# Nanobody variants against a bacterial DUF3052 protein

The nanobody covers a largely helical surface of its target, a bacterial DUF3052 domain-containing protein. Aromatic and small nonpolar side chains lie there alongside charged glutamates and arginines. All structures and outcomes here are computed predictions, and none has been checked by experiment.

Target sequence: MAGYSGTPLPKKLGIKPGIVVALVNAPDAFERILDPLPDGVLIKEGLRGKTDLVILFASRMADIYEQFPRTERSLNDGGKLWIAWPKQASGVKTDVTQPAVREFGLAAGWVDFKVCAIDTTWSGLAFARRNAKANRAAR

Starting nanobody (VHH) sequence: EVQLVESGGGLVQPGRSLTLSCAASGSISDSDLLGWYRQAPGKQRELVAAIIYEIPYYADSVKGRFTISRDNAKNSIYLQMNSLRPEDTALYYCARYDVERRDPVYWGQGTQVTVSS

This is the structural model for those sequences.
Amino acid sequence: MAGYSGTPLPKKLGIKPGIVVALVNAPDAFERILDPLPDGVLIKEGLRGKTDLVILFASRMADIYEQFPRTERSLNDGGKLWIAWPKQASGVKTDVTQPAVREFGLAAGWVDFKVCAIDTTWSGLAFARRNAKANRAAR
Amino acid sequence: EVQLVESGGGLVQPGRSLTLSCAASGSISDSDLLGWYRQAPGKQRELVAAIIYEIPYYADSVKGRFTISRDNAKNSIYLQMNSLRPEDTALYYCARYDVERRDPVYWGQGTQVTVSS
């Protein structure tokens, strides 16, 4: 489909059959570049209800701060969080950098495990919750 | 149910300092996202500083000059504003995010900060 590495984008993002994916602040028509999706995947805009994977697009660090509490609450146990930001080469003005995103996630009780180019504009960093004891303490 | 009351604004000369305070009617915790916004005449409201899990955010225009803090025991949020400039003149709002609501932000009524010679 699309992607820097030749791997289909849903696979790069860890989108598996039957999961609920929430897109937050996504670029127009982003859902189209995820086609074809694995069977049974539900893509939704926004964070109502429970989700298995969230992709949070942020061109400003303020976007991350403002959306994170609802994002964290929306995610099921074992859910994954992508935070996406504009690449430097895209020309989009941003104060978001990979180190800043990583530092935020770690401090909030999440651990990064994958980086990838989502498309020509966006890079992403994937997070999983730290172990169950850390998650309970962070609540 | 949640009430936020800002105080500490005033008229100050450039280069001086002010501390804004915000009293919340309900308890606050480290997991609450708390912030300060400001709105200058004719401009849109902008996020100035925010804090969650002891991780502060500052807008570029105030970085190095402003410090956000909270005191959970006193249900209070603070904004220390140093080296004030005329462009910091604005109505300053305390904000609390409630993730259970459709409109997730509670606002106070604001406190005016005017920086002028």
């Amino acid at each position: 489909m699309a992607g820097y590495s030749g791997t289909p984008l849903p696979k790069k993002l860890g989108i598996k059959p039957g999961i609920v994916v929430a897109l937050v602040n996504a670029p127009d028509a982003f859902e189209r570049i995820l086609d074809p999706l694995p069977d049974g995947v539900l893509i939704k805009e926004g964070l109502r209800g429970k989700t298995d994977l969230v992709i949070l697009f942020a061109s400003r660090m303020a976007d991350i701060y403002e959306q994170f509490p609802r994002t964290e609450r929306s995610l099921n146990d074992g859910g994954k969080l992508w935070i996406a930001w504009p690449k430097q080469a895209s020309g989009v003005k941003t104060d978001v950098t990979q180190p800043a995103v990583r530092e935020f996630g770690l401090a909030a009780g999440w651990v990064d495990f994958k980086v990838c180019a989502i498309d020509t504009t966006w890079s992403g960093l994937a997070f999983a919750r730290r172990n169950a004891k850390a998650n309970r303490a962070a609540r | 149910e949640v009430q936020l009351v800002e105080s500490g604004g005033g008229l100050v000369q450039p280069g001086r300092s002010l501390t804004l305070s915000c009293a919340a009617s309900g308890s606050i915790s480290d997991s609450d996202l708390l912030g300060w916004y400001r709105q200058a005449p004719g401009k849109q409201r902008e996020l100035v500083a925010a804090i969650i899990y002891e991780i502060p955010y500052y807008a570029d225009s105030v970085k190095g000059r402003f410090t956000i803090s909270r005191d959970n025991a006193k249900n209070s949020i603070y904004l220390q504003m140093n080296s004030l400039r005329p462009e910091d003149t604005a109505l300053y709002y305390c904000a609390r995010y409630d993730v259970e609501r459709r409109d997730p932000v509670y606002w106070g009524q604001g406190t005016q900060v005017t920086v002028s010679s």

Residues are numbered sequentially along each chain, without an antibody numbering scheme. Each variant is made from, and compared with, the best design so far, called the parent.

## The CDR loops on the helical face

L33R puts a long, positively charged side chain into CDR1, where the binder's Leu33 rests against the target's Tyr65, Glu66 and Pro69. According to the structural model, L33R decreases binding, and leucine stays. The variant has no reliable pose. Although a glutamate is nearby, the likely problem is the cost of burying a charge against tyrosine and proline rings.

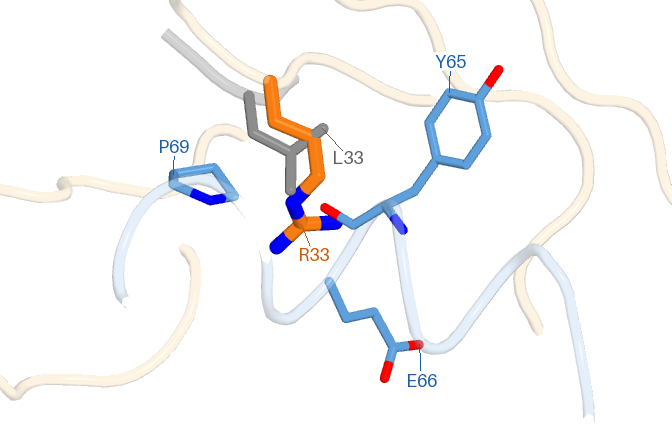
L33R beside target Tyr65, Glu66 and Pro69, with the old side chain in gray, the new one in orange and the target's residues in blue. Only one of the repeated predictions is pictured each time, with dashes for its possible hydrogen bonds; the description keeps to bonds found in a majority of the models.

P104Q replaces a CDR3 proline that only grazes the target's Arg70. In the P104Q variant, predicted binding is about as strong as in the parent, which is retained. The glutamine cannot be placed with confidence, but the result suggests that the proline contributes little in this parent.

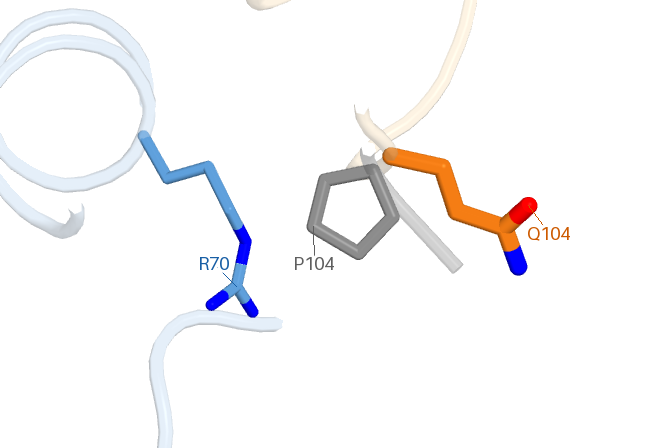
P104Q shown with target Arg70.

I55V shortens a CDR2 side chain that lies against the target's Tyr65, Phe104 and Ala107. Think of I55V as an upgrade to predicted binding, and this variant becomes the parent. Val55 still touches Ala107, gives up the packing on the aromatic rings and makes a backbone hydrogen bond to Tyr65. The smaller side chain may let the loop's backbone settle closer to the target.

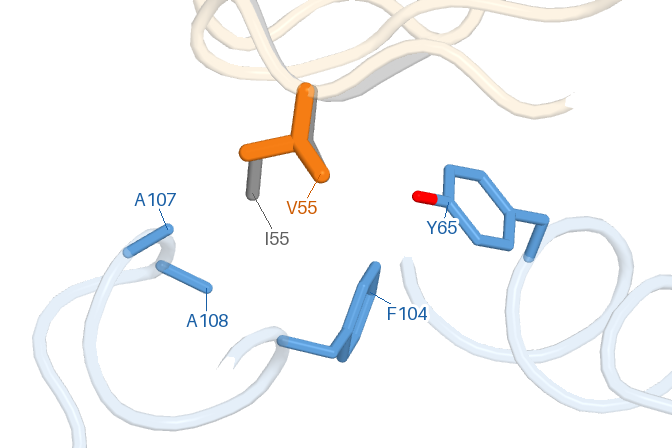
I55V shown with target Tyr65, Phe104, Ala107 and Ala108.

A50R swaps a small CDR2 residue, in faint contact with the target's Tyr65, for arginine. In this mutant, modelled binding is greatly diminished, so Ala50 is kept. No dependable pose emerges. A light contact need not mean spare room, and arginine is probably too large and too polar for the space beside Tyr65.

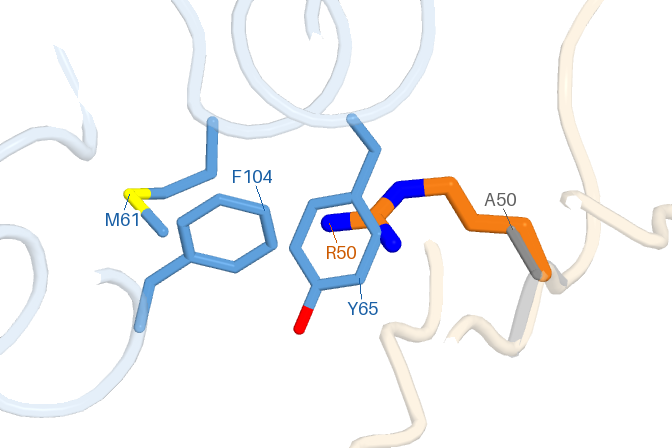
A50R laid onto the parent's pose, with target Met61, Tyr65 and Phe104.

## CDR3 and the surface around target Pro69

Y97K exchanges the CDR3 tyrosine that leans on the target's Glu66 for lysine. Due to Y97K, the predicted interaction is undermined, and the parent stands. The model does not settle on a pose, so it offers no evidence of a salt bridge to Glu66. A broad, rigid ring may serve this site better than a flexible charged chain.

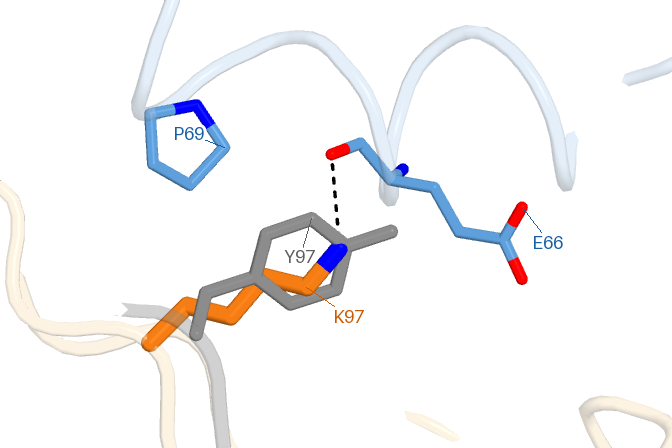
Y97K shown with target Glu66 and Pro69.

S31W/V99P alters Ser31 in CDR1, which has no lasting contact with the target, and Val99 in CDR3, which sits on the target's Pro69, Arg70 and Arg73. The model indicates that the pair sharply decreases binding, and neither mutation is kept. The bound arrangement is uncertain. Proline could distort CDR3 and tryptophan could crowd CDR1, but their effects cannot be separated.

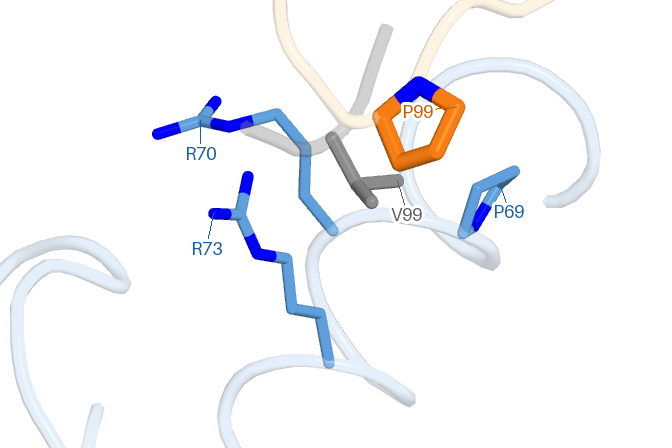
V99P shown with target Pro69, Arg70 and Arg73.

V99I adds a carbon to the same valine, in its place against target Pro69, Arg70 and Arg73. In the V99I variant, the computed association is weaker than in the parent, so valine remains. Ile99 touches only Pro69, and the backbone hydrogen bond from binder Val55 to target Tyr65 disappears. The extra bulk may nudge the binder enough to disturb CDR2 as well.

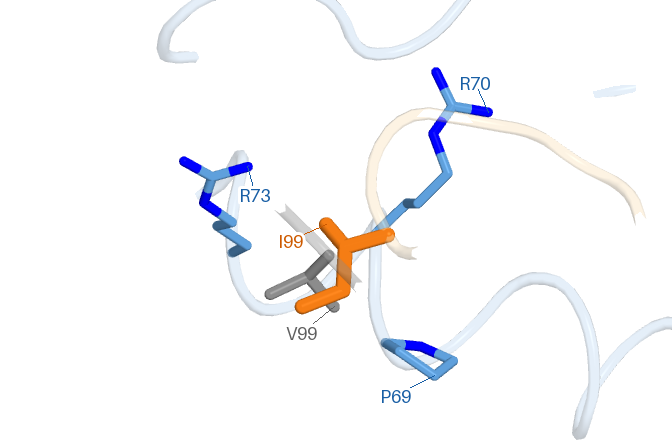
V99I shown with target Pro69, Arg70 and Arg73.

V99T keeps valine's branched shape on that same patch while turning a methyl group into a hydroxyl. It counts as a neutral mutation for predicted binding, and the parent is unchanged. Thr99 holds on to target Pro69 and Arg73, though not Arg70. Together with V99I, this suggests that size matters more here than strict hydrophobicity.

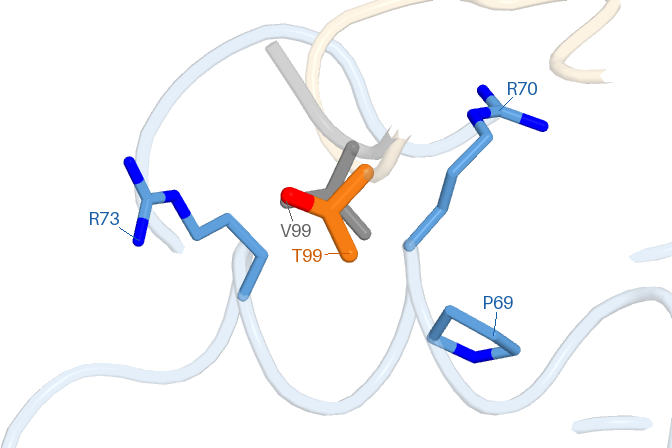
V99T shown with target Pro69, Arg70 and Arg73.

## The aromatic positions of CDR2 and CDR3

Y57M removes a CDR2 ring that covers the target's Met61, Ala62 and Tyr65. With this mutation, expected binding is diminished, and it is dropped. The methionine's contacts cannot be assigned reliably. It is hydrophobic, but its flexible chain probably makes a poor substitute for a flat ring against the helix.

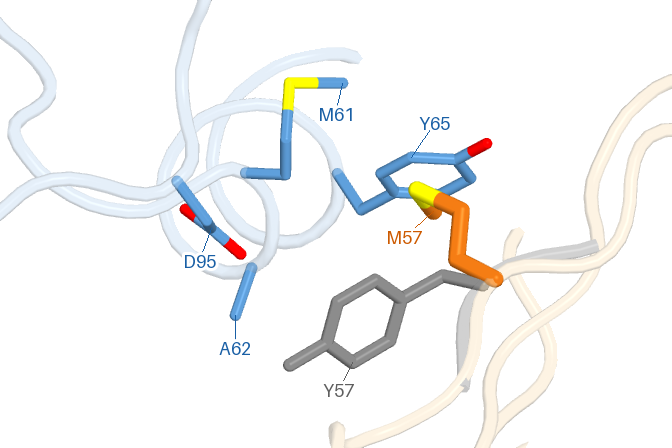
Y57M laid onto the parent's pose, with target Met61, Ala62, Tyr65 and Asp95.

Y97R/V99Q replaces both the CDR3 tyrosine next to target Glu66 and the valine on target Pro69, Arg70 and Arg73. Owing to the pair, the modelled interaction is weakened, and the parent stays. There is no trustworthy pose, and neither mutation can be blamed alone. The result does agree with the earlier losses from a positive charge at position 97 and a larger residue at 99.

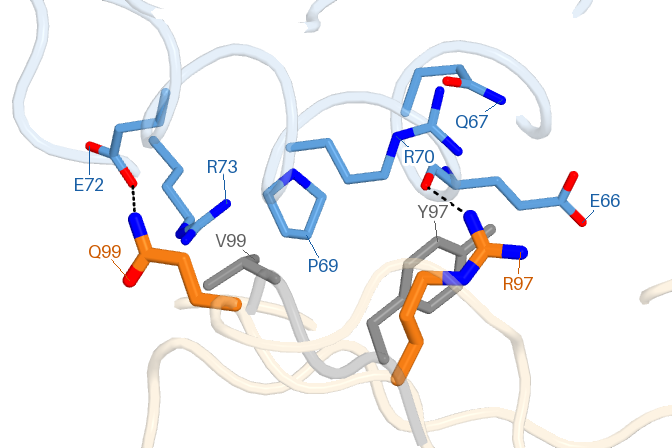
Y97R/V99Q shown with target Glu66, Gln67, Pro69, Arg70, Glu72 and Arg73.

Y57F/V105E takes the hydroxyl off the ring covering target Met61, Ala62 and Tyr65, and puts glutamate in place of a CDR3 valine with no consistent target contact. According to the model, Y57F/V105E greatly increases binding, and both mutations pass into the new parent. Phe57 keeps the ring's contacts, while Glu105 reaches target Pro69.

The pose also shifts. The binder's Leu47 and Ala50 now meet target Tyr65, and its Ile52 leaves that ring. At target Glu66, binder Leu33 loses contact, and framework Tyr37 trades a hydrogen bond for packing. A less polar ring may seat better, and the glutamate may suit the target's nearby arginines, but either mutation or both could account for the gain.

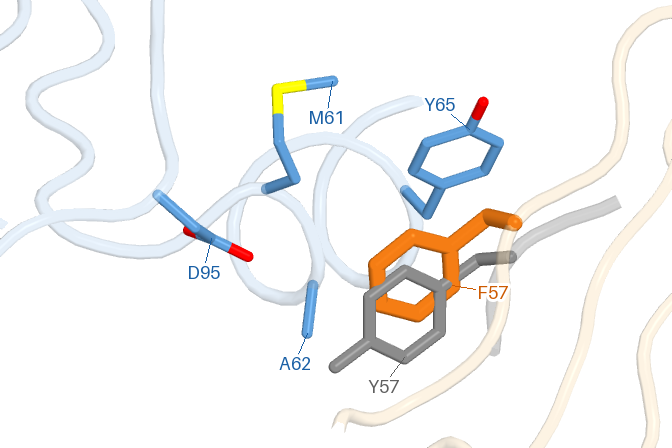
Y57F shown with target Met61, Ala62, Tyr65 and Asp95.

F57M substitutes methionine for the new phenylalanine on target Met61, Ala62 and Tyr65. In the F57M variant, predicted binding is far weaker than in the parent, which keeps Phe57. The model finds no convincing placement. Methionine has now fallen short of both tyrosine and phenylalanine, strengthening the inference that this patch prefers an aromatic ring.

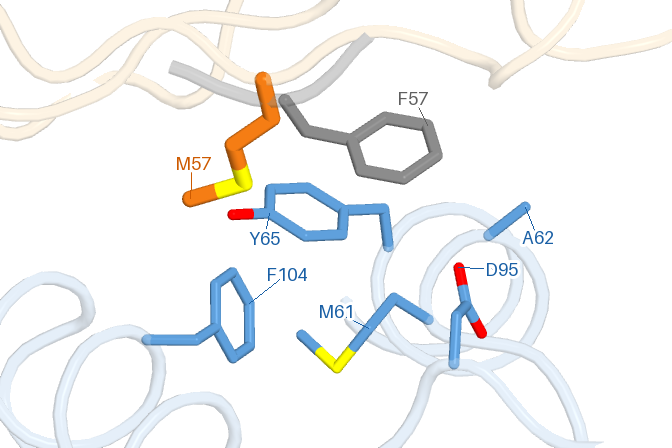
F57M laid onto the parent's pose, with target Met61, Ala62, Tyr65, Asp95 and Phe104.

## The side chains around target Tyr65

L33F enlarges the CDR1 leucine, which in this parent touches the target's Tyr65 and Pro69. Think of L33F as a large downgrade to modelled binding, so Leu33 is retained. Phe33 keeps those contacts and adds target Phe68, while binder Arg102 gains a hydrogen bond to the backbone of target Leu75 and rests against target Arg129.

The framework, however, loses the packing of Tyr37 on target Glu66 and of Leu47 on target Ala62. The bigger ring may lever it off the helix, at a cost that the added contacts do not repay.

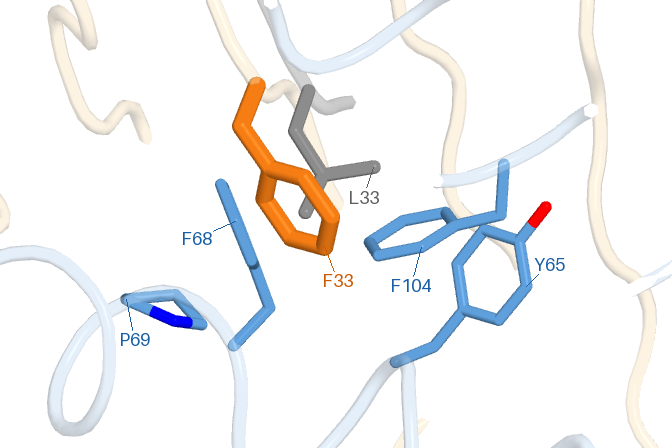
L33F shown with target Tyr65, Phe68, Pro69 and Phe104.

F57Y/P104V restores the hydroxyl to the ring on target Met61, Ala62 and Tyr65, and replaces the CDR3 proline that now lies against target Arg73. In this double mutant, computed binding is much diminished, and neither change is carried forward. Its pose is too uncertain to read. The hydroxyl may be unwelcome in the shifted interface, or CDR3 may need proline's rigidity, and the pair does not distinguish these explanations.

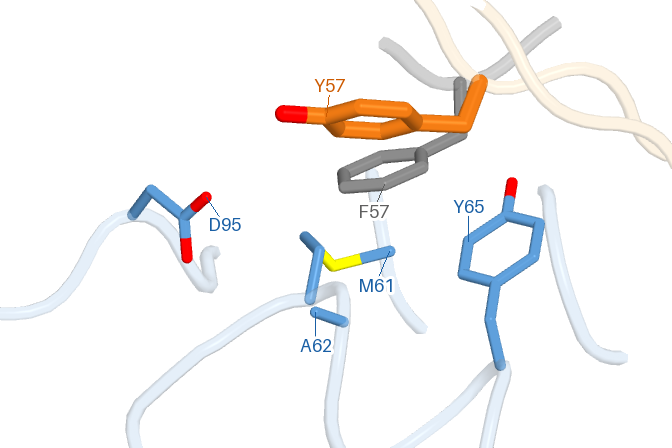
F57Y shown with target Met61, Ala62, Tyr65 and Asp95.

P56I replaces a CDR2 proline that only brushes the target's Tyr65. Due to P56I, the predicted interaction is reinforced, and the mutation is kept. Ile56 itself hardly reaches Tyr65, so its own contacts do not explain the gain. Elsewhere, binder Leu33 picks up target Phe104, perhaps because releasing proline's backbone constraint lets the loops adjust.

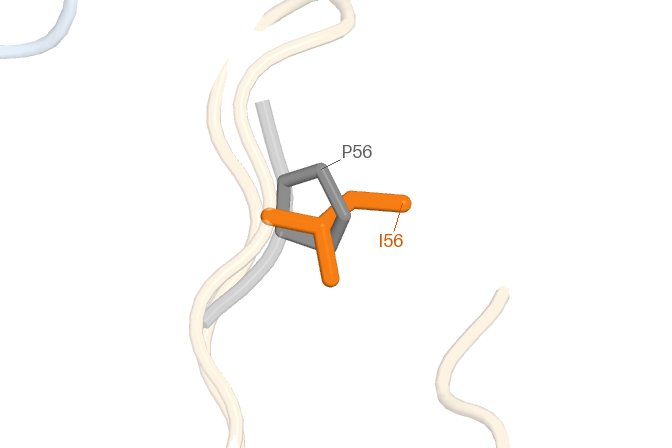
P56I, with no target residue close enough to be drawn.

## The interface as a whole

The best design carries I55V/P56I/Y57F/V105E. Its predicted binding is far better than that of the starting nanobody, and its interface is modelled with confidence.

Final sequence: EVQLVESGGGLVQPGRSLTLSCAASGSISDSDLLGWYRQAPGKQRELVAAIIYEVIFYADSVKGRFTISRDNAKNSIYLQMNSLRPEDTALYYCARYDVERRDPEYWGQGTQVTVSS

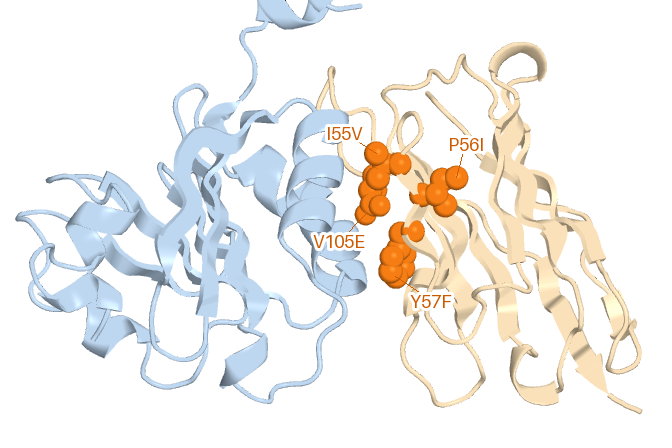
The final complex, with the target in pale blue, the binder in pale orange and the side chains that differ from the start as orange spheres.

The predictions favor a binder that fits closely around the target's Tyr65 with nonpolar side chains. That means an aromatic ring at binder position 57, phenylalanine in the best design, with a medium-sized leucine at 33 and a small alanine at 50. Framework Tyr37 and Leu47 support this group at target Glu66. The binder's Ile52, Tyr53 and Val55 cover the neighboring helix around target Ala107, with valine preferred to isoleucine at 55 and isoleucine to proline at 56.

On the more polar side, the favored design lays binder Tyr97 across target Phe68, Pro69, Glu72 and Arg73, with a hydrogen bond to Glu72. Binder Arg102 makes a backbone hydrogen bond to Arg73, binder Pro104 rests on that same arginine, and binder Glu105 meets Pro69. Position 99 does best with compact valine or threonine in the earlier pose, although it is not among the final contacts.

The predictions argue against positive charges at binder positions 33, 50 and 97, added bulk at 33, 50 and 99, and loss of the ring at 57. They favor keeping the framework seated on the target's helix over gaining contacts at its expense.